# Side-chain swaps in a minibinder against Tse2

Our target is a Tse2 ADP-ribosyltransferase toxin domain-containing protein from an Alphaproteobacteria bacterium.

Target sequence: MGTTTTGLYRRGNSTSLRMDHVRTGPNGDLTVQNRNADDWVIGKSGGVSCFDYTPTPGTGREWTLVKGSTYSDDLYLRDDQNGHWSWEPAVDMKLEDFKDLLRRIGRNFA

Starting minibinder: MTIRISFELTEEEYKEFLKMLEDEDPDLLGFAKVEEDENGIIHVTFEIPVPRHRRRRVRRLLRIIRRFFRRLRRR

Every structure and outcome we discuss comes from a model's prediction, and none from an experiment.

## Glu22Arg

We compare each candidate with its parent, the best design so far. We begin with Glu22Arg in the binder's first helix, where the glutamate rests against the target's Gly58 and Thr59 and hydrogen-bonds to the threonine.

Predicted affinity is lower, and the model cannot place the binder with confidence. Arginine probably cannot replace a carboxylate as a hydrogen-bond acceptor. We keep the parent.

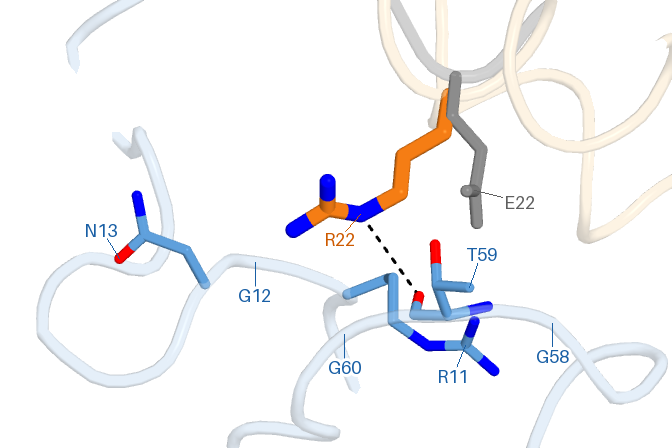
Glu22Arg near the target's Arg11, Gly58 and Thr59, with the old side chain gray, the new one orange and target residues blue. In every panel, a dashed line is a polar contact in that particular model; the text counts only contacts that most of the models share.

## Phe31Asn, Val50Ser and His53Tyr

The binder's Phe31, in the second helix, packs against the target's Phe51 and His84. In a binder loop, Val50 has no consistent partner, and His53 grazes the target around Ser45.

This candidate is predicted to bind much more weakly, with no reliable pose. Losing the aromatic packing is a plausible cause, though the swaps are not separated.

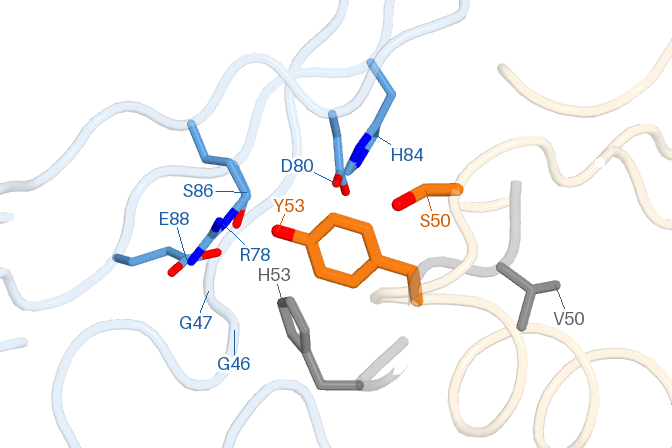
His53Tyr and Val50Ser, laid onto the parent's pose, near the target's Gly46, Arg78 and Asp80.

## Leu29Ile and Ala32Leu

Leu29, in the binder's second helix, only brushes the target's Arg11 and the stretch from Pro55 to Gly58. Ala32, on the second strand, makes a backbone hydrogen bond to the target's Thr56.

Predicted affinity is much higher, and both swaps carry forward. Ile29 now packs on Arg11 and Pro55, while Leu32 keeps the backbone bond and adds packing on Thr56. The binder also gains contacts with the target's Arg11, Arg18 and Arg23, although Val34 leaves Thr56 and Arg54 leaves the target's Asp80. A snugger nonpolar fit probably helps, but we can credit only the pair.

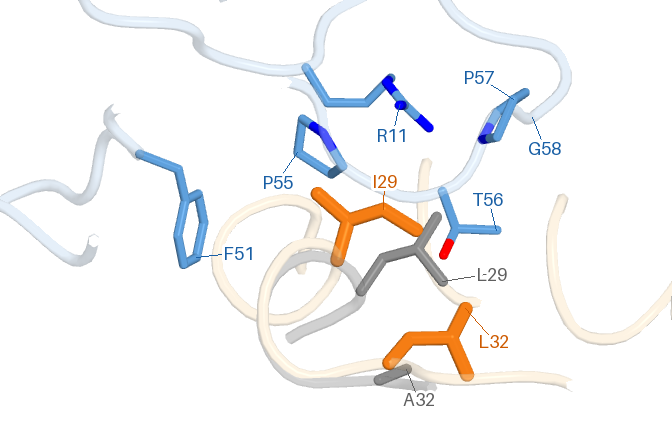
Leu29Ile and Ala32Leu beside the target's Arg11, Phe51, Pro55 and Thr56.

## Asp25Glu

In the loop after the binder's first helix, Asp25 lies against the target's Arg23 and forms a salt bridge with it.

The candidate is predicted to bind more tightly and becomes the parent. Glu25 keeps the bridge, and the binder's Asp27 gains hydrogen bonds to the target's Ser49. The extra methylene may let the charges pair while the neighboring helix settles into place.

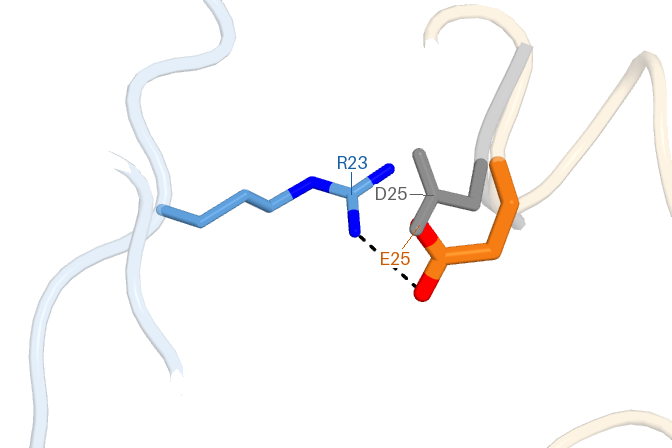
Asp25Glu with the target's Arg23.

## Glu22Leu and Gly30Met

The binder's Glu22 now forms a salt bridge with the target's Arg11 and hydrogen bonds to Thr59 and Gly60. Gly30, in the second helix, bonds through its backbone to the target's Tyr53.

Together the swaps underperform badly in silico. The binder adopts another pose, in which neither new residue has a lasting contact. Leucine cannot supply the glutamate's polar bonds, and methionine may crowd a close backbone approach.

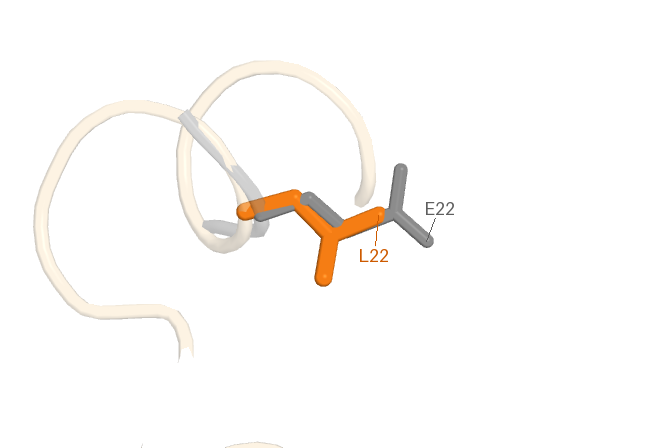
Glu22Leu, with the old binder laid onto the new pose and no target residue close enough to draw.

## Glu25Gln, Phe31Leu and Arg60Gln

The binder's Glu25 pairs with the target's Arg23, and Phe31 sits on Phe51 and His84. Arg60, in the third helix, bridges to the target's Asp29 while lying against the like-charged Arg23.

Predicted affinity is far lower. The pose changes, and none of the new side chains holds on to the target. Removing charge pairs and an aromatic ring at once probably costs too much.

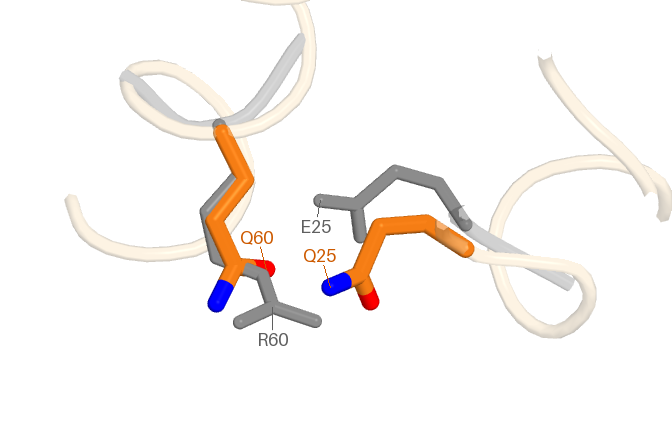
Arg60Gln and Glu25Gln, with the old binder laid onto the new pose and no target residue within drawing range.

## Tyr14Asp and Glu22Gln

Both positions are in the binder's first helix. Tyr14 skims the target's Thr56 and Pro57, while Glu22 ties Arg11 to the loop around Thr59.

The result is predicted to bind much worse, and its placement is uncertain. Glutamine has the glutamate's reach without its charge, which suggests that charge matters, but Asp14 may share the blame.

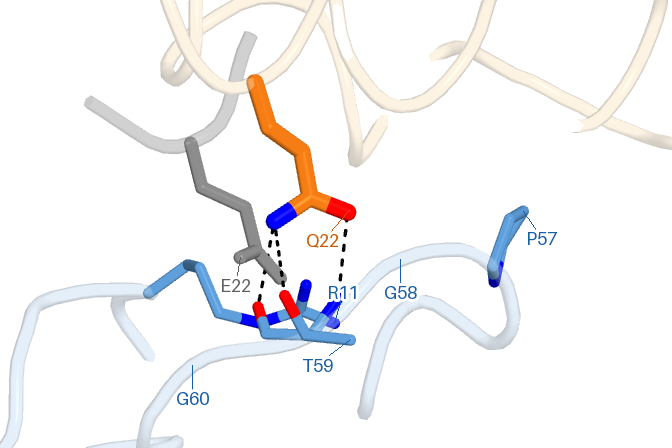
Glu22Gln near the target's Arg11, Gly58, Thr59 and Gly60.

## Tyr14Arg and Leu18Ile

Here we change the lightly engaged Tyr14 along with Leu18, a turn further along the binder's helix, which packs on the target's Gly58.

Predicted affinity is essentially unchanged, so the parent stays. Arg14 finds no regular partner, and Ile18 only grazes the target from Thr56 to Gly58. The binder also loses Leu32's backbone bond and Pro49's packing on the target's Asn82, apparently at little net cost.

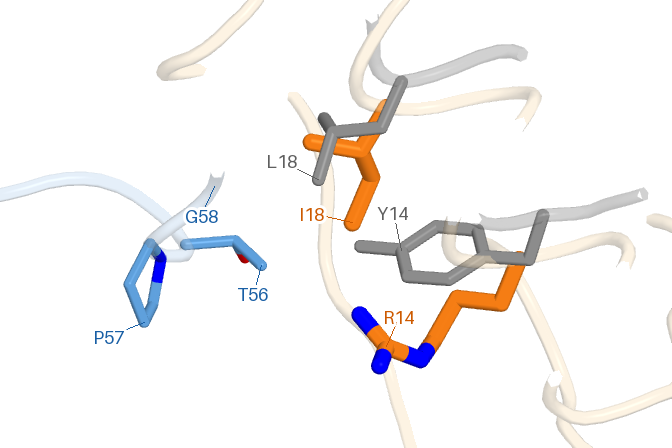
Leu18Ile and Tyr14Arg beside the target's Thr56, Pro57 and Gly58.

## Leu21Ile, Arg54Asp and Arg59Glu

Leu21, in the binder's first helix, makes no persistent target contact. Arg54, in a loop, packs on the target's Ser45 and hydrogen-bonds to its backbone. Arg59, in the third helix, leans on the target's Asn27.

This candidate outperforms the parent in silico, and all three swaps carry forward. Ile21 stays clear of the target, Asp54 gives up Ser45, and Glu59 still packs on Asn27. Those contacts do not explain the gain. Perhaps reducing the binder's positive charge suits a target face rich in arginine.

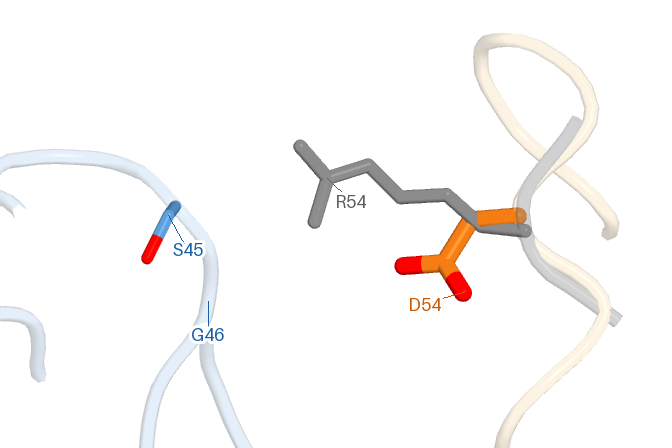
Arg54Asp near the target's Ser45 and Gly46.

## Gly30Val and Arg56His

The binder's Gly30 makes its backbone bond to the target's Tyr53. Arg56, in the third helix, packs on the target's Asn27 and hydrogen-bonds to the backbone of Ser45.

Predicted binding is much weaker, and no dependable pose emerges. Valine may be too bulky where glycine sits, or histidine too short to span the arginine's contacts.

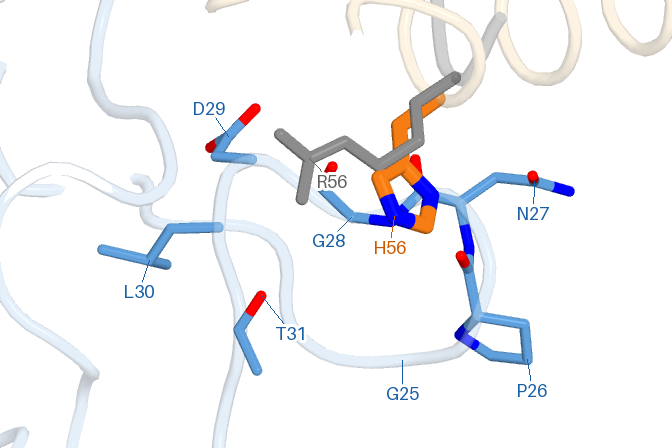
Arg56His, laid onto the parent's pose, near the target's Pro26, Asn27 and Gly28.

## Glu25Met, Arg56Phe and Arg57Glu

In the parent, Glu25 pairs with the target's Arg23, and Arg56 reaches Asn27 and Ser45. Its helix neighbor Arg57 forms a salt bridge with the target's Asp80.

We get far lower predicted affinity and no trustworthy placement. Methionine and phenylalanine cannot reproduce the polar bonds, and Glu57 would face another acid. Any of these could contribute.

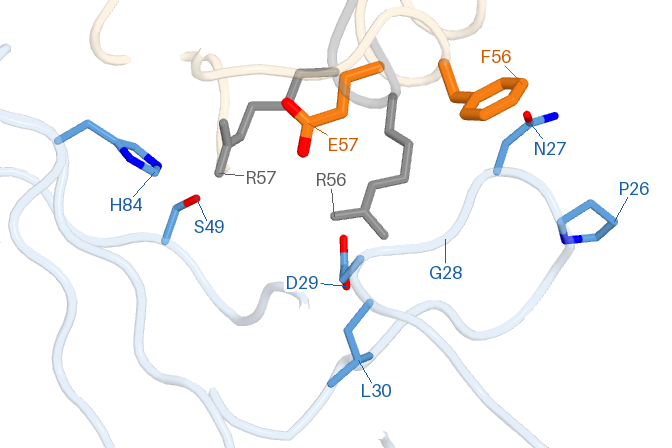
Arg56Phe and Arg57Glu near the target's Asn27, Asp29, Ser49 and His84.

## Tyr14Phe

This swap removes just the hydroxyl from the binder's Tyr14, which is in glancing contact with the target's Thr56.

The candidate is predicted to bind far more weakly. Phe14 brushes the target's Pro57, and the binder's Leu18 and Leu32 now pack there, while Glu22 loses a hydrogen bond to Thr59 and Leu32 its bond to Thr56. That shift may matter, but the size of the drop is unexplained: arginine, alongside Leu18Ile, was tolerated here without the hydroxyl or the Thr56 bond.

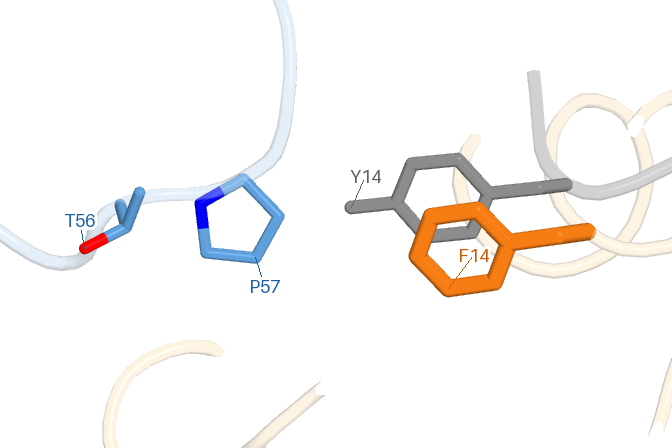
Tyr14Phe beside the target's Thr56 and Pro57.

## Pro49Gln and Arg60Asp

Pro49, on the binder's third strand, packs on the target's Asn82. Arg60 bridges to the target's Asp29 and hydrogen-bonds to the backbone of Asn27 and Gly28.

The pair underperforms by a wide margin in silico, leaving the pose in doubt. Aspartate probably suits neither the nearby acid nor the backbone carbonyls, though the proline's loss may also count.

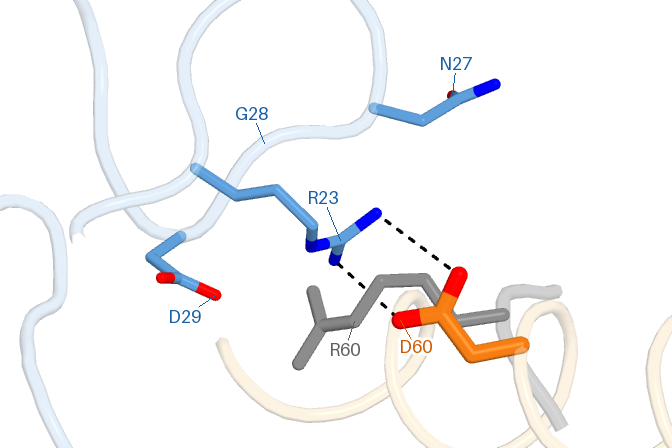
Arg60Asp near the target's Arg23, Asn27, Gly28 and Asp29.

## Glu22Met and Arg57Ser

Each of these binder residues makes a salt bridge, Glu22 with the target's Arg11 and Arg57 with Asp80.

Predicted affinity falls steeply. Met22 retains only packing on the target's Gly58, Ser57 has no stable contact, and the binder's Asp27 loses its hydrogen bonds to Ser49. New contacts from the binder's Thr2 and Arg56 apparently cannot make up for the missing polar bonds.

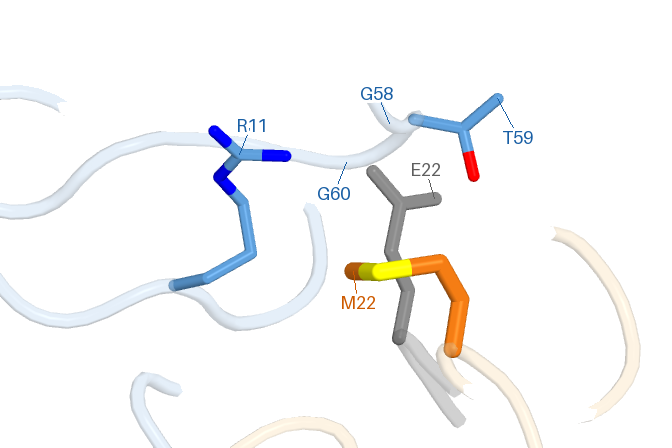
Glu22Met near the target's Arg11, Gly58, Thr59 and Gly60.

## Glu22Asp

Now we shorten the binder's Glu22 and keep its charge. Besides making polar bonds, the glutamate packs on the target's Arg11 and Gly58.

This candidate is predicted to bind much worse. Asp22 preserves the salt bridge and hydrogen bonds, but the packing disappears, as do the bonds from the binder's Asp27 to Ser49. A shorter acid may pull the binder out of position to reach its partners, so length appears to matter along with charge.

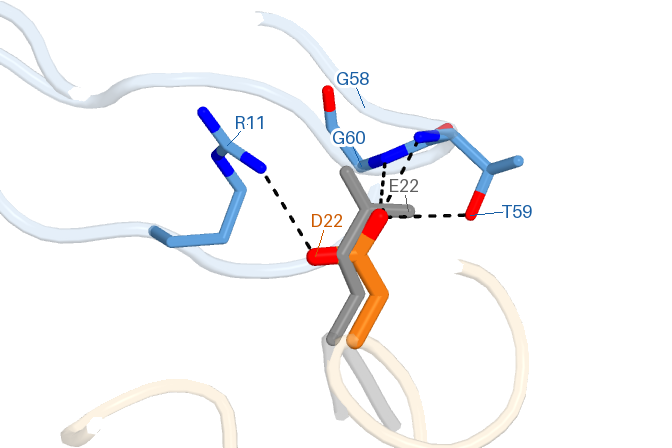
Glu22Asp with the target's Arg11, Gly58, Thr59 and Gly60.

## His53Tyr

The binder's loop residue His53 has no sustained target contact in this parent.

Predicted affinity stays about level, and we keep the parent. Tyr53 does not engage the target either, which suggests that the earlier loss involving this swap owed more to Phe31Asn or Val50Ser.

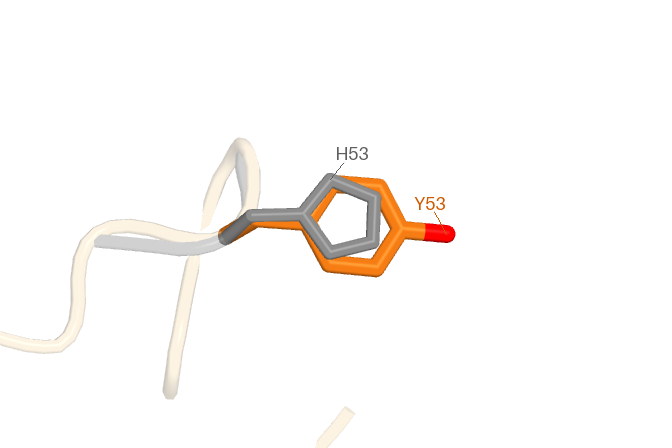
His53Tyr, with no target residue near enough to draw.

## Glu25Arg

Next we reverse the charge of the binder's Glu25, the salt-bridge partner of the target's Arg23.

The candidate is predicted to bind much more weakly. It takes a different pose, with Arg25 disengaged. Attraction has probably become repulsion, and since this swap stands alone, it supports keeping an acid here.

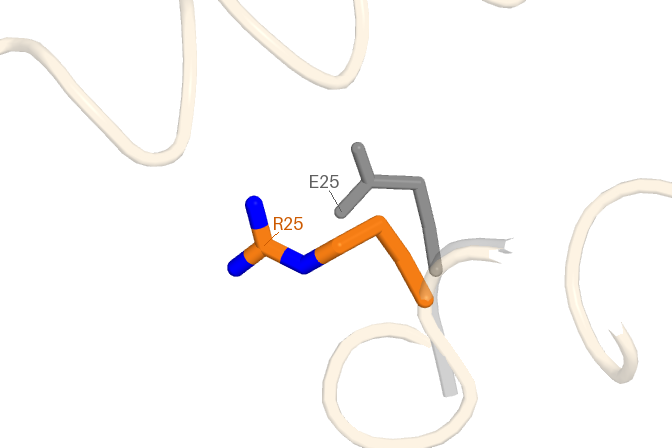
Glu25Arg, with the old binder laid onto the new pose and no target residue close enough to show.

## Glu36Lys

Glu36, on the binder's second strand, has no regular contact with the target.

The swap performs about like the parent in silico and is not kept. Lys36 also stays away from the target, so the effect of a charge seems to depend on where it sits.

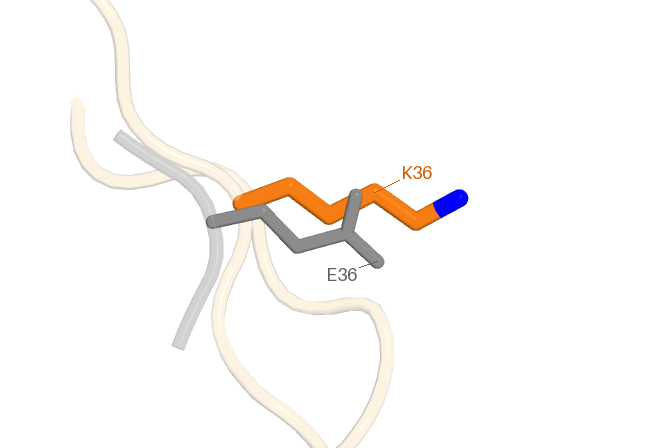
Glu36Lys, with no target residue in drawing range.

## Glu22Lys, Glu24His and Leu32Gly

The binder's Glu22 holds the target's Arg11 and Thr59. Glu24, late in the first helix, makes a backbone bond to Arg23, and Leu32 both packs on and bonds to Thr56.

Predicted affinity is much lower, and the model settles on no convincing pose. Lysine would confront Arg11 with a like charge, and glycine removes the leucine's packing, but we cannot apportion the loss.

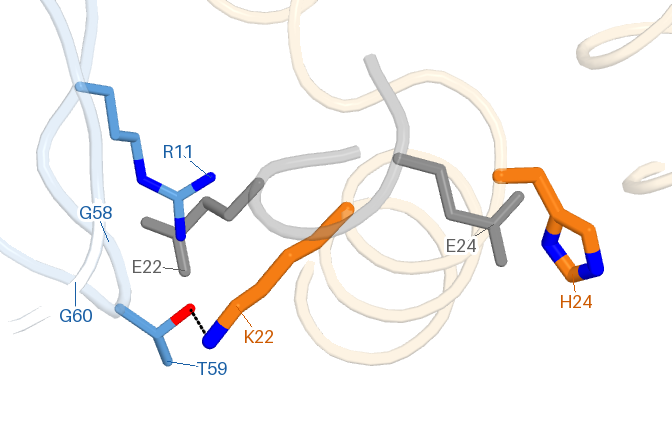
Glu22Lys and Glu24His near the target's Arg11, Gly58, Thr59 and Gly60.

## What this target wants from a binder

The best design carries Leu21Ile, Asp25Glu, Leu29Ile, Ala32Leu, Arg54Asp and Arg59Glu. It is predicted to bind far better than the start, with a confidently modelled interface.

Final sequence: MTIRISFELTEEEYKEFLKMIEDEEPDLIGFLKVEEDENGIIHVTFEIPVPRHDRRRVERLLRIIRRFFRRLRRR

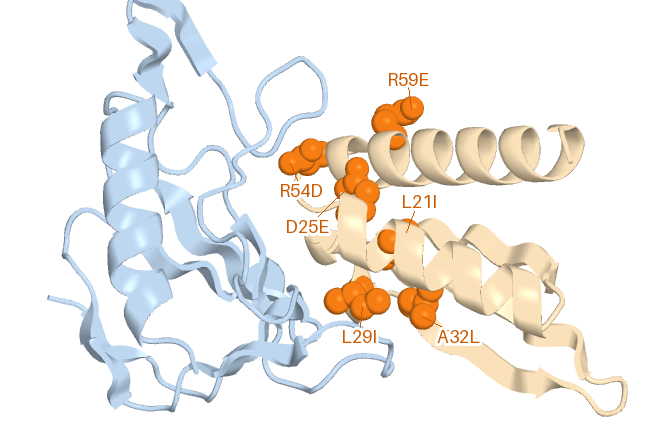
The final complex, with the target pale blue, the binder pale orange and side chains that differ from the start as orange spheres.

The predictions favor acids facing the target's arginines. Single swaps support glutamate over both aspartate and arginine at binder position 22, opposite Arg11, and at position 25, opposite Arg23. The binder's Asp27, never varied, pairs with Arg10 and bonds to Ser49.

Beside these charges, the favored design offers nonpolar packing: Ile29 on the target's Arg11, Phe51 and Pro55, Phe31 on Phe51 and His84, and Leu32 on Thr56. It keeps a small Gly30 against Tyr53. In the third helix, Arg56 reaches Asn27 and Ser45, while Arg57 and Arg60 pair with the target's Asp80 and Asp29. These preferences are less certain, since the positions changed only in combination.

The predictions argue against shortening, neutralizing or reversing the key glutamates, adding bulk at position 30, stripping those helix arginines, or putting phenylalanine at position 14. Binder positions 36 and 53 tolerate the swaps tried, so this target seems to care most about charge and reach where the surfaces meet.